The target is a glyoxalase-like domain protein from Sphingomonadaceae.

Target sequence: MLDYSKVFHTGVLVPDLDEAMAFYARTLGLKFAEPFTLEAFPVWTPEAGLKTITNRFTISCEGPVRLELQQGEAGSFFDAAASRGDHVGLWVDEVAGTVDDLTAQGWSVIAAGAAPEERWGPFAYVRPAGGGMVVELASSMLRPAFERWWQGGPLTLD

Starting nanobody, numbered sequentially like the target: QVQLQESGGGLVQPGGSLTLSCAASGYSSDINGMGWFRQAPGKENEGVAAIGRRTGRTTYADSVKGRFTISRDNAKDTVYLRMNSLKPEDTAIYYCASAFFFSLGQGLLAYWGQGTQVTVSS

The two are predicted to dock like this:
Amino acid sequence: MLDYSKVFHTGVLVPDLDEAMAFYARTLGLKFAEPFTLEAFPVWTPEAGLKTITNRFTISCEGPVRLELQQGEAGSFFDAAASRGDHVGLWVDEVAGTVDDLTAQGWSVIAAGAAPEERWGPFAYVRPAGGGMVVELASSMLRPAFERWWQGGPLTLD
Amino acid sequence: QVQLQESGGGLVQPGGSLTLSCAASGYSSDINGMGWFRQAPGKENEGVAAIGRRTGRTTYADSVKGRFTISRDNAKDTVYLRMNSLKPEDTAIYYCASAFFFSLGQGLLAYWGQGTQVTVSS
């Protein structure tokens, strides 16, 4: 069962990360963590299977709920022009178990960090099959790295 | 917390063989794979081999393909790197990594071991 007290971000796909960061810094006063580039980022979707893409992202520093910005490779799930991946992100203790629970209850996986036979990996994007809000399930094992990152340190697991 | 302990490094003649092992503890179902990276003096860290946690799918750097074999003992949470036909260019510190993303790219949110030295010389 999802625990909505674990919401930590809203996520927005953008065509140009630096421009978006500057825009939100100017208009909303947001400060962002140092952008991180995933140069060989594995992403699975039902349509394309497992692909590797470049994805560049950041997150606002102040909580409790942060704004995540992602600039994804053209044509990928994270492409702002073609994707429906704007989302709410939650920490979960186990991604695959949470996906099992949700899919049994009429949700679908629309993207993930690994293929279904690898049991999804460290994140999954899920949506009700009849439409609705996109939710990102993020492994809580990554939380210490993200906390270090939005506090001005590197995005590392120590 | 994942903890990784490498062993099996050492000095070996060109053409020789070594097997490295990496024992993992605290391993999570969300972790996607394990692999070996290496760093020679004055060079960048490079990915050597990786193995998928559930499928056992393997990936190798071109420089080691055909000579190195990565394998896993699921019962012991241990990953092995069998290195055959070793060359002086294989001399490096070899690091085990447990990554959330299955890739030989840069470190992708991974836990790292302390490293084990492999030296190939006469």

All structures and binding effects described here are computed predictions, not measurements.

## Step 1: S103M/A110W

The S103M/A110W variant's predicted engagement with the target fades. In the starting binder, CDR3 residues S103 and A110 only graze the target's A40 and L157, respectively. Both replacements are bulkier and may not fit, but the variant cannot be placed reliably enough to tell. The starting design remains the current lead.

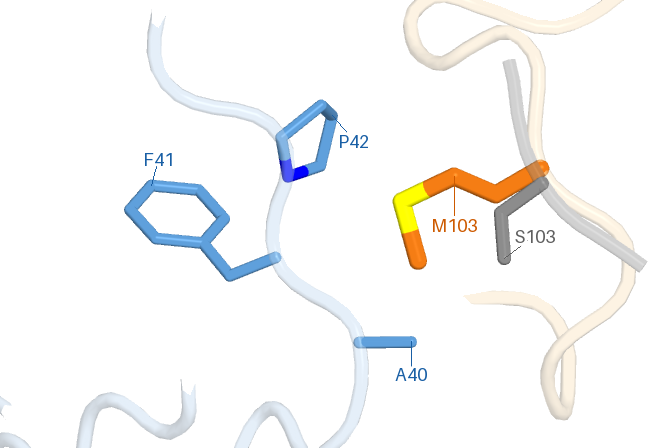
S103M near target A40, F41 and P42, with the old side chain in gray, the new one in orange and target residues in blue. These views use one predicted model apiece and draw its polar contacts as dashes; only those that persist from model to model count as bonds in the text.

## Step 2: D30S/F100V

The D30S/F100V variant is predicted to bind less tightly than the current lead. In CDR1, D30 hydrogen-bonds to the target's S139 and V95 backbone. In CDR3, F100 lies against a hydrophobic patch formed by target P122, M141, L142 and L157. Shorter side chains might fall short of these partners, although the variant's pose is too uncertain to show this. Neither mutation is kept.

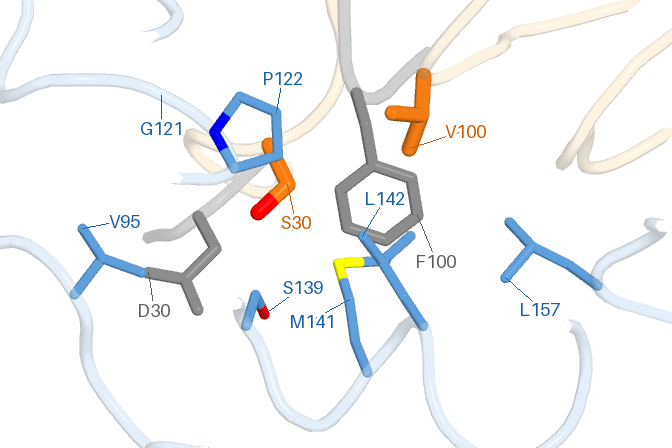
D30S/F100V with target V95, G121, P122, S139, M141, L142 and L157.

## Step 3: R54L/L108F

For predicted binding, R54L/L108F is roughly neutral. In CDR2, R54 hydrogen-bonds to target E118 but sits near the like charge of target R119. Leucine still touches both and removes that charge, while the hydrogen bonds disappear, as does one from the binder's T55 backbone to E118. In CDR3, F108 rests against target F36 and L38, where leucine only brushed L38. Gains and losses may cancel, and the current lead stays.

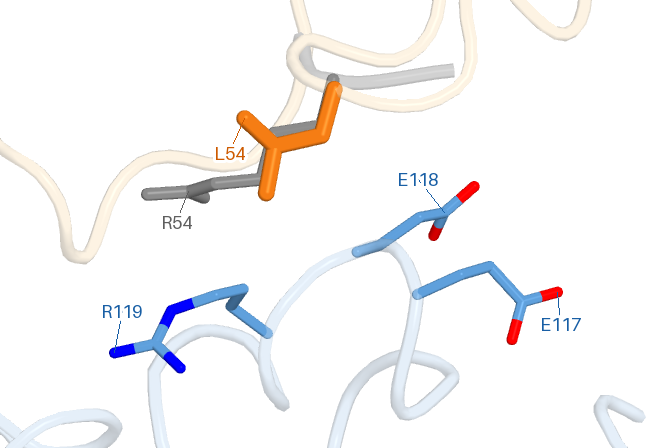
R54L beside target E117, E118 and R119.

## Step 4: N32P

The prediction makes N32P a gain for binding. In CDR1, N32 has only glancing contact with target G113, A114 and E118, whereas proline settles against A114 and G121. Its compact, nonpolar ring seems to suit these small loop residues, and it may also stiffen CDR1. The N32P variant becomes the current lead.

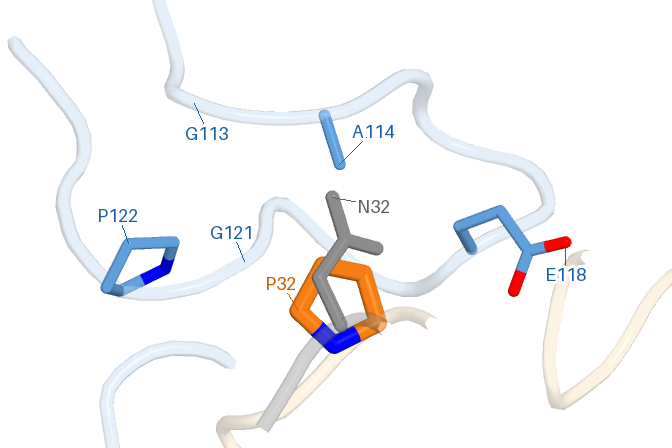
N32P among target G113, A114, E118, G121 and P122.

## Step 5: S28T

According to the structural model, S28T decreases binding to the target. Serine and threonine at this CDR1 position both touch target M141, so the contacts do not explain the loss. The current lead keeps S28.

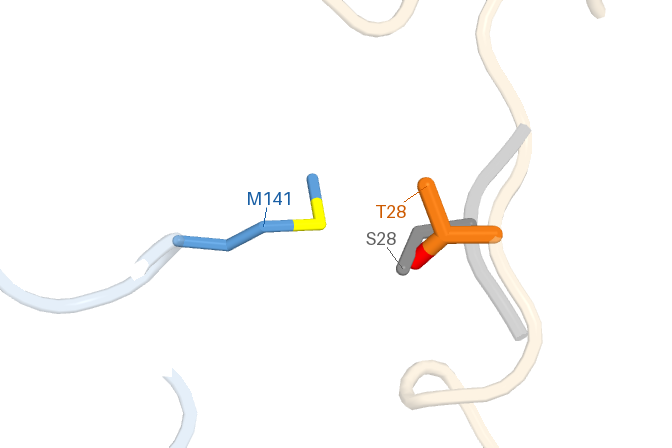
S28T next to target M141.

## Step 6: R54K/Y111E

The R54K/Y111E variant's engagement with the target is expected to fall sharply, and no dependable pose emerges. Lysine preserves the positive charge of binder R54. Glutamate, however, replaces a CDR3 aromatic ring that lies on target M141 and L157. A carboxylate against these nonpolar side chains is the likelier problem, although the pair does not isolate it. Both mutations are discarded.

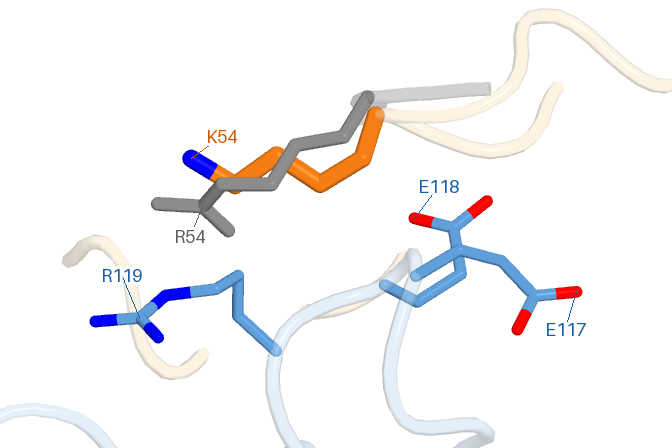
R54K beside target E117, E118 and R119.

## Step 7: R54T/F100H

The R54T/F100H variant is predicted to bind far less tightly than the current lead, and its position on the target is uncertain. Threonine shortens the binder's side chain beside target E118 and R119. Histidine keeps a ring at binder position 100, but a smaller, more polar one, which probably suits the hydrophobic patch around target M141 and L142 poorly. The current lead is unchanged.

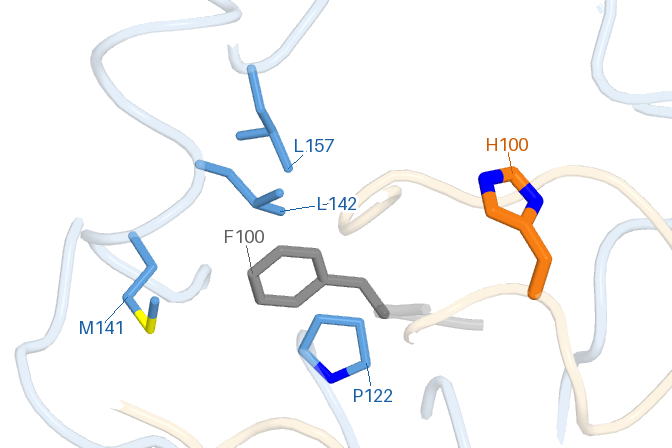
F100H, with the variant laid onto the earlier design's pose, near target P122, M141, L142 and L157.

## Step 8: F101Y/S103F

As far as predicted binding goes, F101Y/S103F is detrimental. In CDR3, F101 nestles among target F41, P42, P122 and F123, and tyrosine keeps all but P42. Binder position 103 also leaves P42, its new ring meeting target L38, A40 and F41 instead. The binder's R53 backbone loses a hydrogen bond to target E118. The added bulk may shift the loop, so that new contacts come at the expense of old ones. Neither mutation is kept.

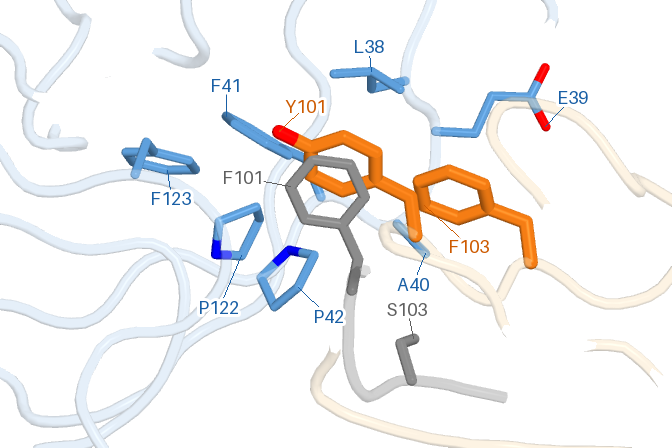
F101Y/S103F with target L38, E39, A40, F41, P42, P122 and F123.

## Step 9: R54T/F101L

In the model, R54T/F101L is a loss for binding. Binder T54 touches target E117 and E118 but lacks the backbone hydrogen bond that R54 makes to E118. Binder L101 retains target F41 and reaches L38, yet gives up P42, P122 and F123. Leucine apparently cannot span this site as a flat aromatic ring does, though either mutation could contribute. The current lead stands.

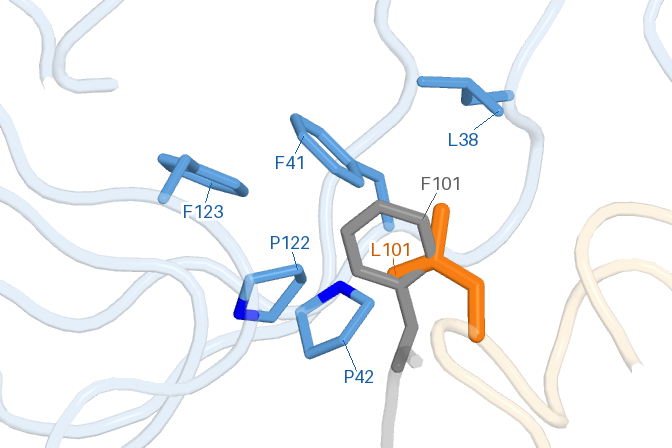
F101L with target L38, F41, P42, P122 and F123.

## Step 10: S29G/Y111L

The structural model indicates that S29G/Y111L weakens binding. Glycine removes a faint CDR1 contact with target E94 and may loosen the loop. Binder L111 still meets target L157 but no longer M141, suggesting that nonpolar character cannot replace tyrosine's reach. The hydrogen bond from the binder's R53 backbone to target E118 also disappears. Both mutations are dropped.

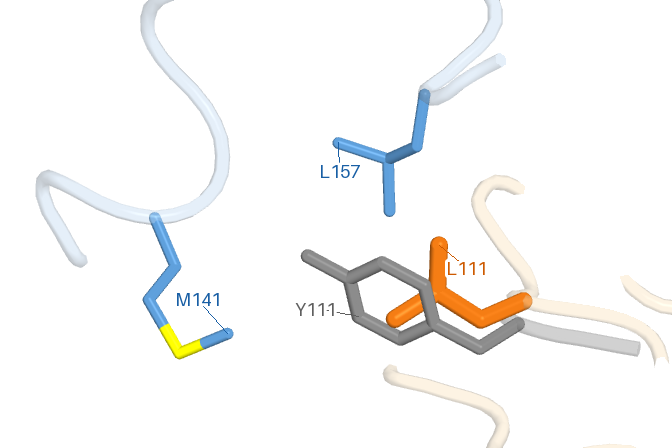
Y111L near target M141 and L157.

## Step 11: R53Y/R54N

The R53Y/R54N variant's predicted engagement with the target remains about steady. In CDR2, Y53 loses the backbone hydrogen bond that arginine makes to target E118. Binder N54 keeps its own, adds one to the E118 backbone and touches target R119 without a like charge. Binder Y111 slips off target M141. These changes may offset one another, and arginine appears dispensable at both positions. The current lead is retained.

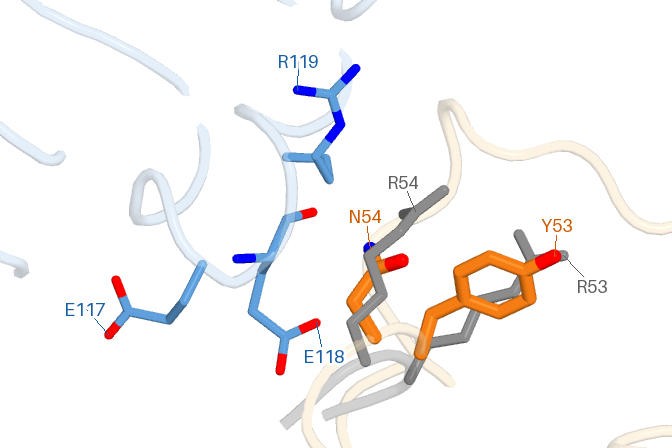
R53Y/R54N beside target E117, E118 and R119.

## Step 12: Y111P

The Y111P variant is expected to bind less tightly than the current lead. Tyrosine covers target M141 and L157, while proline only skims L157. Binder I31 picks up contact with M141, but the binder's R53 loses its backbone hydrogen bond to target E118. This single mutation supports the inference from steps 6 and 10 that position 111 benefits from a large ring. Y111 stays.

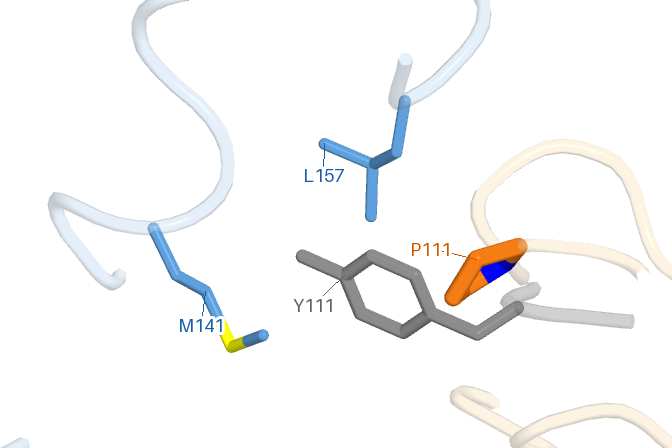
Y111P near target M141 and L157.

## Step 13: F100R/L109V

For predicted binding, F100R/L109V is strongly detrimental, and the model finds no convincing placement. Binder F100 and its CDR3 neighbor L109 share target L142 and L157, with L109 also reaching L155. Arginine would bring a charge into this hydrophobic patch, and valine would cover less of it. Either could be costly, and neither is carried forward.

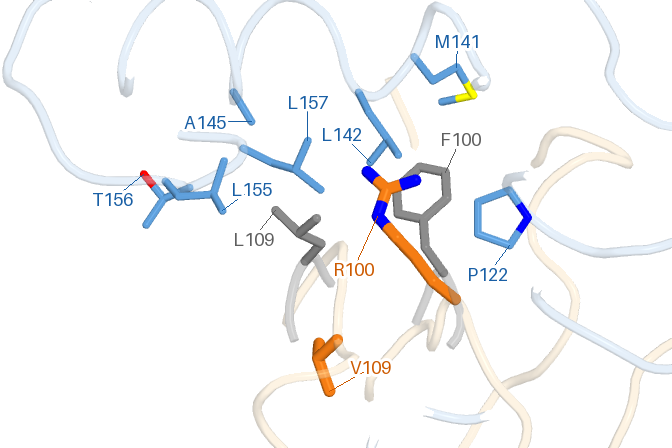
F100R/L109V, with the variant laid onto the earlier design's pose, near target P122, M141, L142, A145, L155, T156 and L157.

## Step 14: G52L/L108G

By the model's account, G52L/L108G is a gain for binding. In CDR2, leucine lies against target E118, which glycine hardly reaches. Binder G108 gives up leucine's contacts with target F36 and L38, while binder F101 now touches L38. The binder's R53 backbone hydrogen bond to E118 is lost again, so it seems inessential. The benefit may come from filling space beside E118, from letting CDR3 resettle, or from both. This variant becomes the current lead.

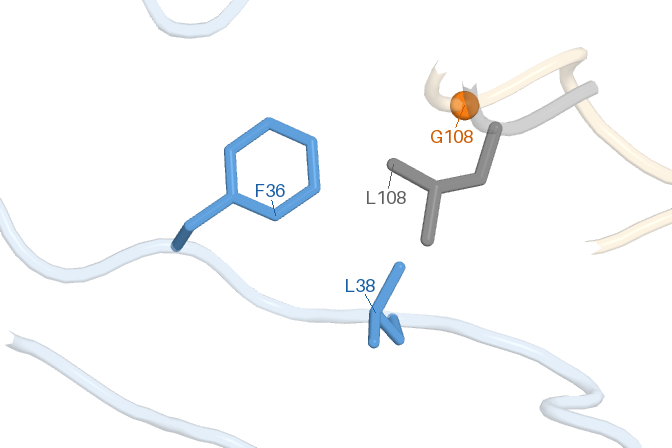
L108G near target F36 and L38.

## Step 15: D30N/R54E

According to the structural model, D30N/R54E greatly decreases binding. Binder N30 preserves the hydrogen bonds to target S139 and the V95 backbone and adds one to the D93 backbone, but loses close packing with E94 and V95. Binder E54 still touches target E118 and R119, without its backbone hydrogen bond to E118. Leucine also lacks that bond in step 3, with no net loss, so repulsion from target E117 and E118 is a plausible further cost. The effect of D30N cannot be separated out, and both mutations are rejected.

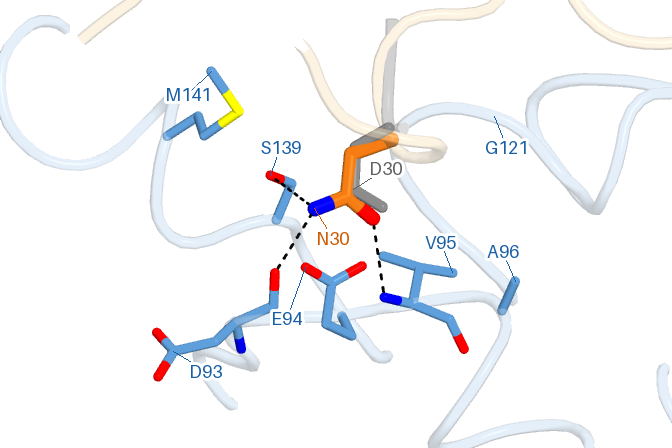
D30N with target D93, E94, V95, A96, G121, S139 and M141.

## Step 16: G33A/Q106N

The G33A/Q106N variant's predicted engagement with the target intensifies greatly. Neither glycine nor alanine at CDR1 position 33 makes steady contact. In CDR3, N106 rests against target L38, where glutamine has no lasting partner. Binder P32 and S103 gain contact with target G121 and A40, respectively, while binder S29 loses a hydrogen bond to target E94 and binder F101 leaves L38. These modest shifts do not fully explain so large a gain, though alanine may help by restraining CDR1. Both mutations are kept.

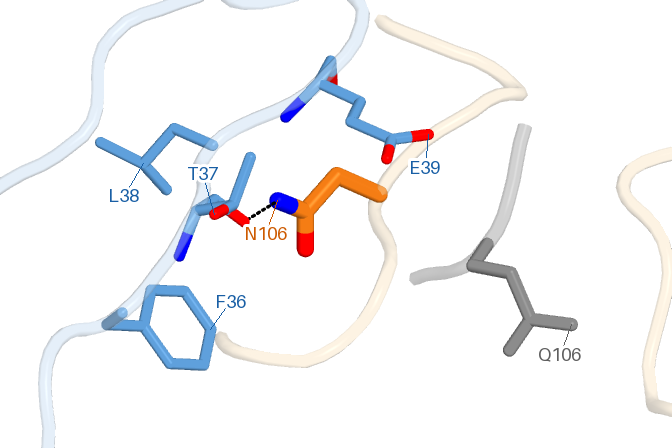
Q106N beside target F36, T37, L38 and E39.

## What the target asks of a binder

The best design carries N32P/G33A/G52L/Q106N/L108G. It is predicted to bind far better than the starting nanobody, with a confidently modelled interface.

Final sequence: QVQLQESGGGLVQPGGSLTLSCAASGYSSDIPAMGWFRQAPGKENEGVAAILRRTGRTTYADSVKGRFTISRDNAKDTVYLRMNSLKPEDTAIYYCASAFFFSLGNGGLAYWGQGTQVTVSS

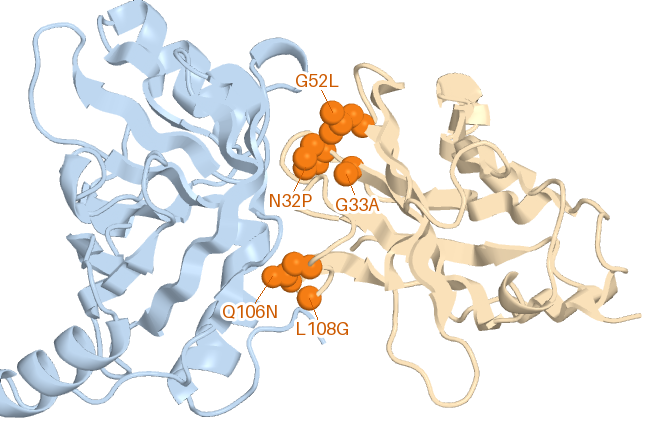
The final complex, with the target in pale blue, the binder in pale orange and side chains that differ from the start as orange spheres.

The predictions favor large hydrophobic side chains in the binder's CDR3. F100, L109 and Y111 together cover target P122, M141, L142, L155 and L157, while F101 fits among target F41, P42, P122 and F123. Every variant that alters these positions fares worse, although only Y111 is changed alone. Nearby, the model favors small polar residues, with binder S103 hydrogen-bonding to the target's A40 backbone and binder N106 touching target L38.

In CDR1, the predictions favor proline at 32 against target A114, G121 and P122, serine over threonine at 28 beside target M141, and retaining D30 with its hydrogen bonds to target V95 and S139. In CDR2, binder L52 lies against target E118, while R54 and T55 hydrogen-bond to it. Position 54 appears to tolerate leucine or asparagine. The benefits of L52, G108, A33 and N106 are seen only in pairs.

The computed results argue against charged or smaller side chains at the binder's hydrophobic CDR3 positions, against bulk at 103, and against an acidic residue at 54, each a caution drawn largely from paired mutations.